The target is threonine dehydratase from Bacillales, possibly a single domain of it, with the sequence MEFSLCSFDGALPVEVTIDEDNGRYMIRKSDTSGEFFNSPFELIAWVKAHFQEDDFCDPQEFKAMISQLSEYENAS

The starting binder is a nanobody (VHH) with the sequence QVQLQESGGGSVQPGGSLTLSCAASGYTDDNINYGWFRQAPGKENEGVAAIVVATGTTTYADSVKGRFTISRDNAKDTVYLRMNSLKPEDTAIYYCASWPSNPYRIGIEYYWGQGTQVTVSS

In silico complex, binder last:
């Protein structure tokens, strides 16, 4: 499960990765810096605490990502 | 080939206005977004405004809300950034960009113009 979103914080997209097969849970921010997590739940909590829809170029794409992450969290 | 060409940059005094234009060509798909980004000397690039072509939705960075307006002329494939109440901190190279409307796509491919200089001198 991967997302790539336009953010106002920089010229590069924000990328959110949940790769269960390789145990990779990471966020690449618009400045190319990264956040790494030990579980998908820690990543999802971080996203919900640190990102808001008005940080992103298309609020509907952000809402869709949050919905997908919440479904993932509930199914796990 | 996707091509983006900015124009309308220049020098103005604080409180002045400018309108930037971005002529787009080479697109065959209506599922695209346009945006303006800027880079000031010694600073990182930042997003300024975006428009979702499919819905007409516009969004703005907090630093420009109420002063800048993004719009699109569908007949001319041209995107505009109307900048009012300009401040010295708005001084930057402004870039037009486009990308597909698909949040599930790995590695959004941005297309960029060459940039146009905006200078607001005090």
């Amino acid at each position: 499960m991967e997302f790539s979103l336009c953010s106002f914080d920089g010229a590069l997209p924000v990328e959110v990765t949940i790769d269960e097969d390789n145990g990779r849970y990471m966020i690449r921010k618009s400045d190319t810096s990264g956040e790494f997590f030990n579980s998908p739940f820690e990543l999802i909590a971080w996203v919900k605490a640190h990102f808001q829809e008005d940080d992103f170029c298309d609020p509907q794409e952000f809402k869709a990502m949050i919905s997908q992450l919440s479904e993932y969290e509930n199914a796990s | 080939q996707v091509q983006l060409q900015e124009s309308g940059g220049g020098s103005v005094q604080p409180g002045g206005s400018l309108t930037l234009s971005c002529a787009a060509s080479g697109y065959t798909d209506d599922n695209i977004n346009y945006g303006w980004f800027r880079q000031a000397p010694g600073k990182e690039n930042e997003g300024v405004a975006a428009i979702v072509v499919a819905t007409g939705t516009t969004t703005y960075a907090d630093s420009v809300k109420g002063r800048f307006t993004i719009s699109r002329d569908n007949a001319k494939d041209t995107v505009y950034l109307r900048m009012n109440s300009l401040k010295p901190e708005d001084t930057a190279i402004y870039y037009c960009a486009s990308w597909p409307s698909n949040p599930y796509r790995i590695g959004i491919e941005y297309y960029w113009g060459q940039g146009t200089q905006v200078t607001v001198s005090s």

Residues are numbered sequentially along each chain, without an antibody numbering scheme. The target site comprises strand residues Glu2 to Leu5 and Glu15 to Thr17, loop residues Cys6 to Pro13 and Phe56 to Asp58, and helical residues Asp54, Pro59, Glu61, Ala64 and Gln68. All structures and binding effects described here are computed rather than measured. Each variant is compared with the baseline, the best design so far. The first baseline is the starting nanobody, which cannot be placed reliably on the target.

T59I, in CDR2, is predicted to be damaging. It replaces a hydroxyl-bearing side chain with a hydrophobic one, but neither version docks reliably, so no contact explains the result.

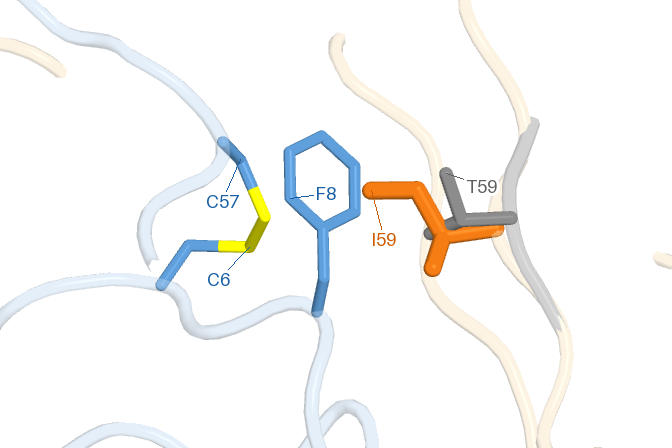
T59I near target Cys6, Phe8 and Cys57, with the old binder overlaid on the new pose; the old side chain is gray, the new one orange and the target's residues blue. Each close-up shows one of several predicted models, with close polar atoms joined by dashes; the discussion ignores those that don't recur across predictions.

For Y110F, in CDR3, the prediction is damaging. The ring stays and the hydroxyl goes, while the binding mode remains unresolved.

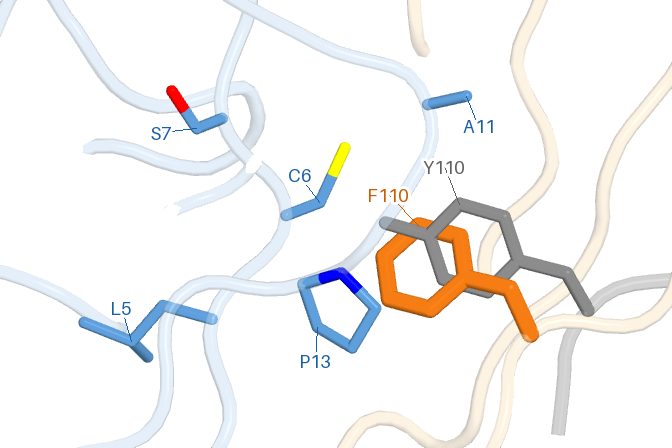
Y110F near target Cys6, Ala11 and Pro13.

The CDR2 substitution A50G is predicted to be damaging. Glycine removes a methyl group and loosens the backbone, without yielding a dependable placement.

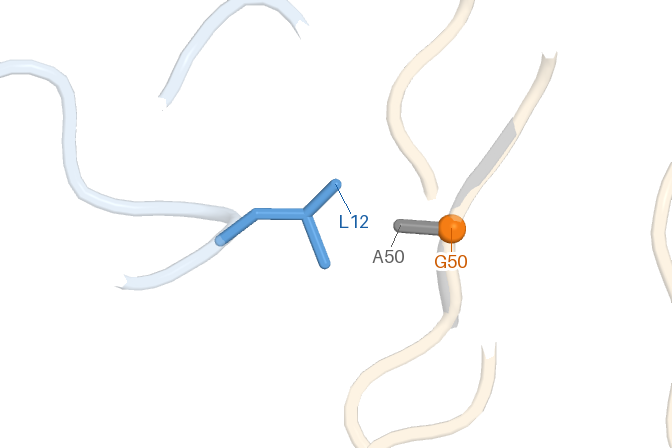
A50G near target Leu12, with the old binder overlaid on the new pose.

Y110N is expected to be damaging. A small amide replaces the aromatic ring, and there is still no trustworthy interface to interpret.

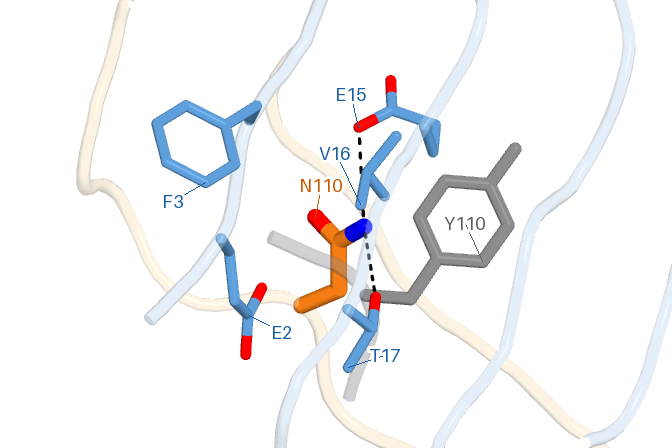
Y110N near target Glu2, Phe3 and Glu15, with the old binder overlaid on the new pose.

With V52Y, in CDR2, the predicted effect is damaging. The much larger side chain leaves the docking uncertain.

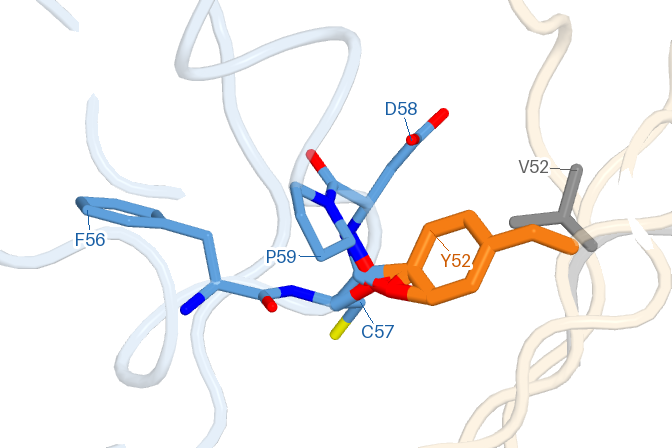
V52Y near target Phe56 to Pro59.

T59D is predicted to be damaging. A negative charge could be unwelcome near this acidic target, though without a reliable complex that is conjecture.

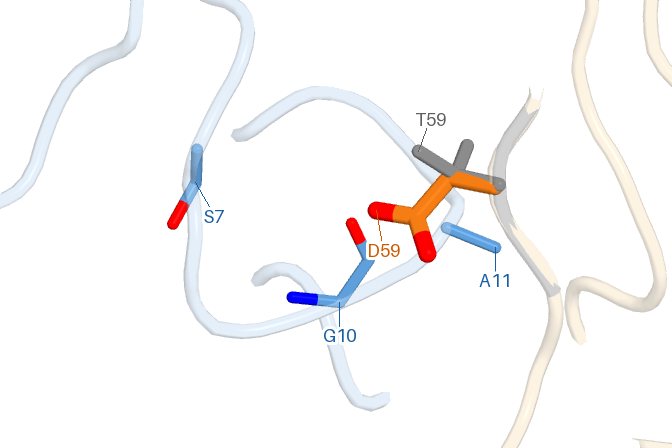
T59D near target Ser7, Gly10 and Ala11, with the old binder overlaid on the new pose.

I108L, in CDR3, is predicted to be advantageous and becomes the baseline. The nanobody now adopts a well-defined position, with Leu108 resting against target Ser4, Leu5, Cys6 and Pro13 and forming a backbone hydrogen bond to Ser4. Leucine branches one carbon farther from the backbone than isoleucine, which may let it fit this largely nonpolar patch while the main chain approaches the strand.

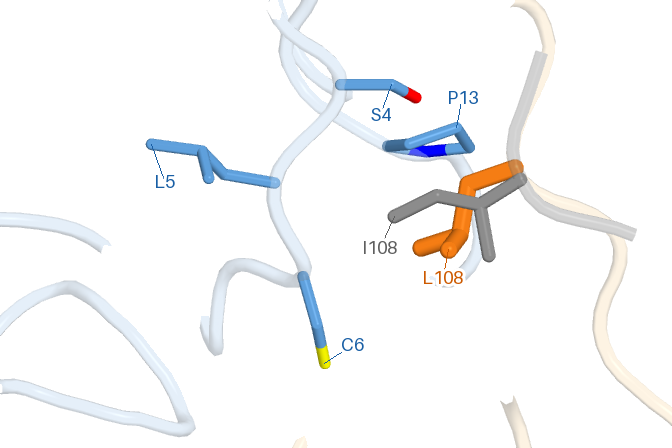
I108L with target Ser4, Leu5, Cys6 and Pro13.

Together, N33R in CDR1 and Y104F in CDR3 are predicted to be damaging. Binder Asn33 only grazes target Asp58 and Glu61, whereas arginine forms salt bridges with both. Phe104 retains contact with target Phe3 and Gln68 but lacks tyrosine's hydrogen bond to Gln68. Binder Asn102 also loses its backbone hydrogen bond to Glu61, and binder Tyr110 its contact with Leu12. These losses may outweigh the salt bridges, but neither substitution can be blamed individually.

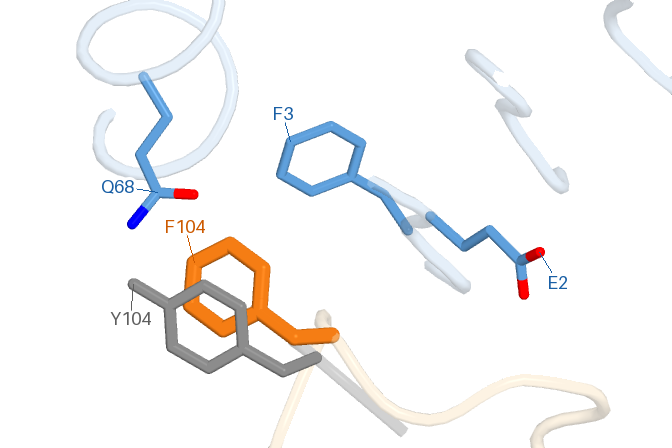
Y104F with target Glu2, Phe3 and Gln68.

The CDR3 substitution I106L is predicted to be tolerated, with no real change, and the baseline stands. Binder Ile106 lies against target Glu2, while leucine finds no lasting partner, and the Asn102 bond to Glu61 disappears. Neither interaction seems decisive here.

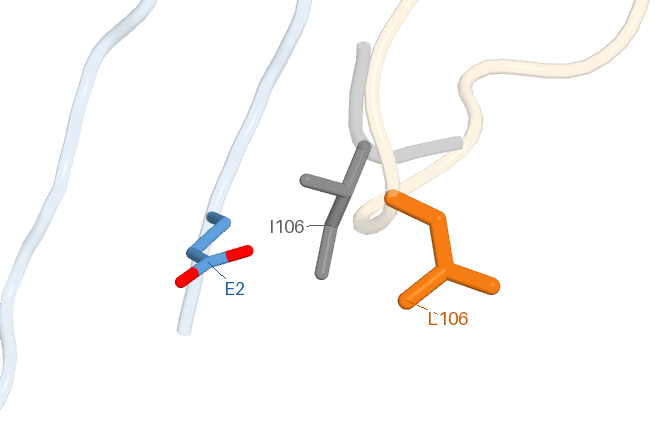
I106L with target Glu2.

Combining D29S in CDR1 with N33R and I106L is predicted to be severely damaging. The complex is no longer reliably defined. Binder Asp29 has no steady target contact in the baseline, and the modest contacts at positions 33 and 106 do not explain so large a loss.

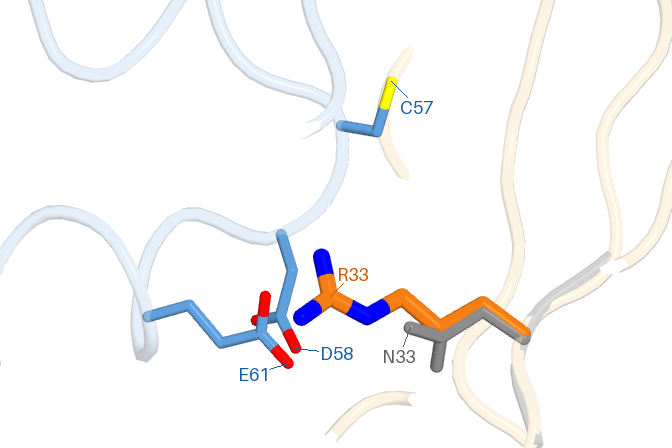
N33R near target Cys57, Asp58 and Glu61, with the variant overlaid on the earlier design's pose.

For V52T with Y110F, the prediction is strongly damaging. In the baseline, binder Val52 touches target Asp58, and binder Tyr110 covers Cys6, Ala11, Leu12 and Pro13. Both substitutions roughly preserve shape while changing polarity, yet the docking becomes uncertain. Their contributions cannot be separated.

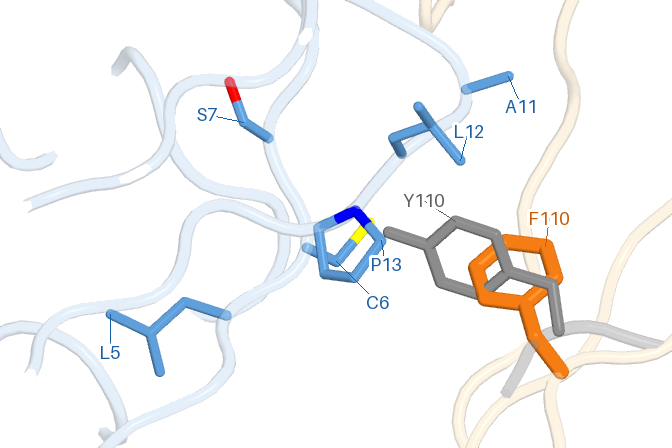
Y110F near target Cys6, Ala11, Leu12 and Pro13, with the variant overlaid on the earlier design's pose.

Y110G is expected to be highly damaging. Glycine removes the ring that covers the target's Cys6 to Pro13 loop, and the defined binding mode is lost. Lost nonpolar packing is a plausible cause, although phenylalanine's earlier showing suggests that a ring alone is insufficient.

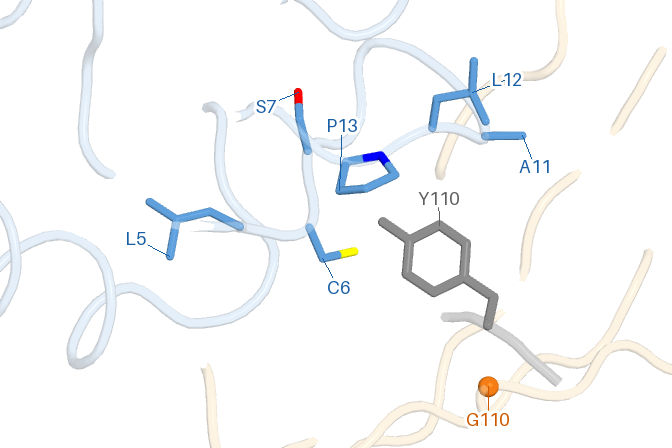
Y110G near target Cys6, Ala11, Leu12 and Pro13, with the variant overlaid on the earlier design's pose.

V52N is predicted to be damaging. Asparagine exchanges valine's packing against target Asp58 for a hydrogen bond, while binder Tyr104 loses its bond to Gln68. The new bond may not repay the cost of taking polar groups out of water.

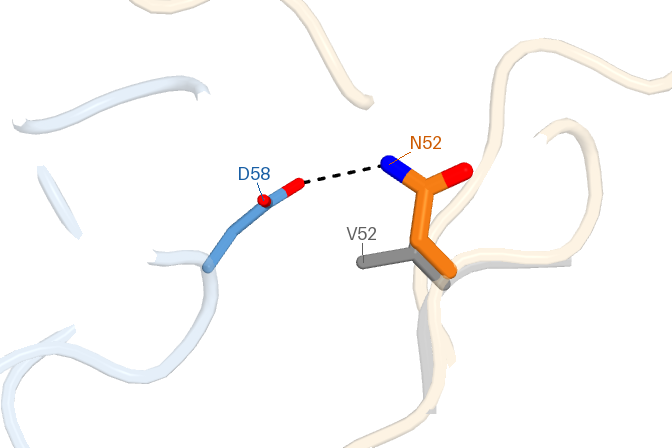
V52N with target Asp58.

With L108V, the predicted effect is severely damaging. The fit of Leu108 against target Ser4, Leu5, Cys6 and Pro13 gives way to an uncertain placement. Valine is shorter and, like the original isoleucine, branches next to the backbone, suggesting that this patch requires leucine's shape as well as its hydrophobicity.

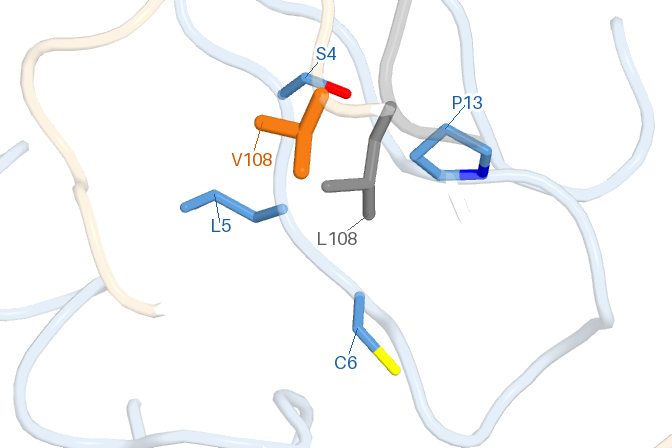
L108V near target Ser4, Leu5, Cys6 and Pro13, with both side chains shown.

The pair I32T, in CDR1, and Y104F is predicted to be advantageous, and both are carried forward. Neither isoleucine nor threonine at binder position 32 steadily contacts the target. Phe104 keeps the packing against target Phe3 and Gln68 without the hydrogen bond, which therefore appears dispensable. The contacts do not explain the gain or show which substitution supplies it.

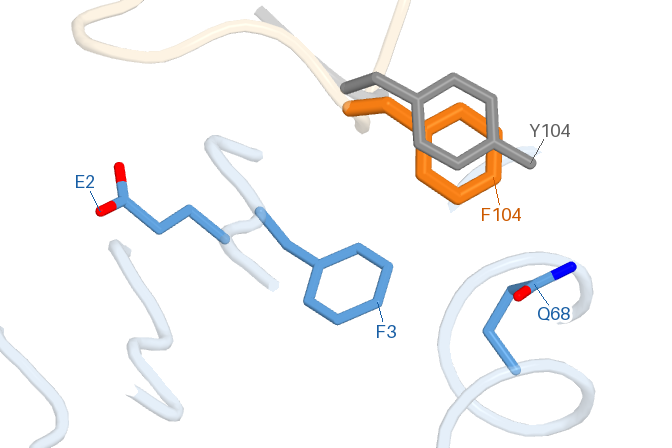
Y104F with target Glu2, Phe3 and Gln68.

On this baseline, I106L is predicted to be strongly advantageous and is retained. Ile106 now only brushes target Glu2, whereas leucine lies against both Glu2 and Glu15, presumably along their nonpolar stems. Binder Arg105 gains a main-chain hydrogen bond with Ser4, binder Phe104 reaches Ala64, and framework Ala61 meets target Phe8. Binder Thr59 loses its packing against Cys57, and Asn102 its bond to Glu61. The interface appears to settle differently, and since the same substitution was neutral earlier, its benefit probably depends on Thr32, Phe104 or both.

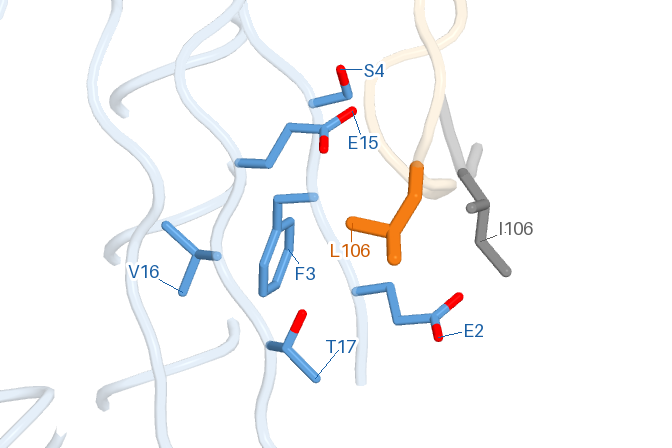
I106L with target Glu2, Phe3, Ser4 and Glu15 to Thr17.

N33R together with P100E and N102Q in CDR3 is predicted to be advantageous, and all three are kept. Arg33 replaces a marginal contact with target Glu61 by salt bridges to Asp58 and Glu61, and binder Ser101 gains a hydrogen bond to Glu61. Position 100 has no steady target contact before or after. Gln102 skims Ser4, as asparagine did, but no longer Glu61. Binder Phe37 and Val52 lose contact with Gly10 and Asp58 respectively, and the Arg105 bond to Ser4 disappears. Charge pairing plausibly helps, but Arg33 is never tested alone and also occurs in two variants that fared worse.

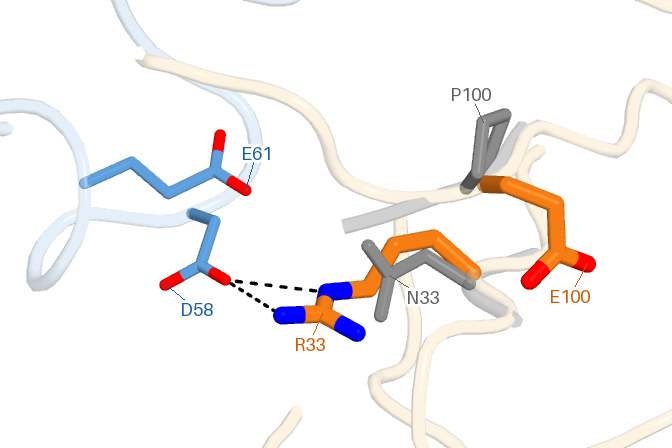
N33R and P100E with target Asp58 and Glu61.

This variant is the best overall, with a confidently modelled interface and a large predicted improvement over the start. It carries I32T, N33R, P100E, N102Q, Y104F, I106L and I108L, giving the sequence QVQLQESGGGSVQPGGSLTLSCAASGYTDDNTRYGWFRQAPGKENEGVAAIVVATGTTTYADSVKGRFTISRDNAKDTVYLRMNSLKPEDTAIYYCASWESQPFRLGLEYYWGQGTQVTVSS

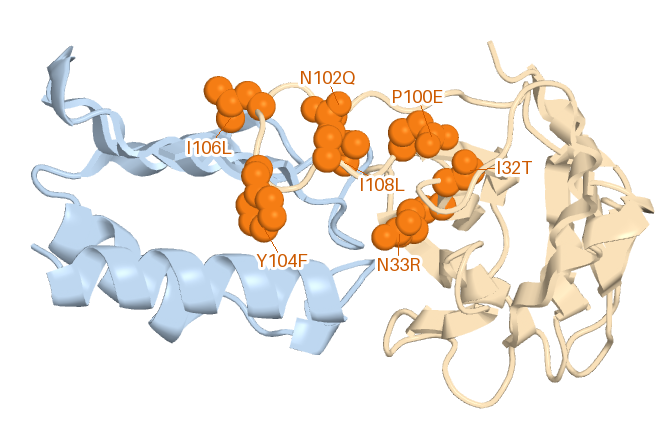
The final complex, with the target pale blue, the binder pale orange and side chains that differ from the start as orange spheres.

The predictions favor a binder whose CDR3 lies along the target's first strand and adjoining loop. Leucine at position 108 fits Ser4, Leu5, Cys6 and Pro13, and tyrosine at 110 covers the neighboring nonpolar loop. An aromatic ring at 104 meets Phe3, Ala64 and Gln68, and in that setting leucine at 106 spans Glu2 and Glu15. Backbone hydrogen bonds from binder Pro103 and Leu108 to Ser4, and from Gly107 to Glu15, secure this arrangement.

Around this core, binder Trp99 meets target Cys6 and Cys57. Binder Ala50, Thr59 and Ala61 surround Phe8, with Thr59 also hydrogen-bonding to the Cys57 backbone, while framework Phe37, Asn45 and Trp112 contact Ala11. The acidic edge is met by positive or polar groups: Arg33 at Asp58 and Glu61, Ser101 at Glu61, and Lys65 at Asp54, although binder Asp62 also sits close to that like charge.

The predictions disfavor isoleucine or valine at 108 and the tested replacements of Tyr110 and Val52. Those of Ala50 and Thr59 are also disfavored, though they are tested only before a reliable complex emerges. An added hydrogen bond or salt bridge does not ensure better predicted binding, and a substitution's value can change with the residues around it.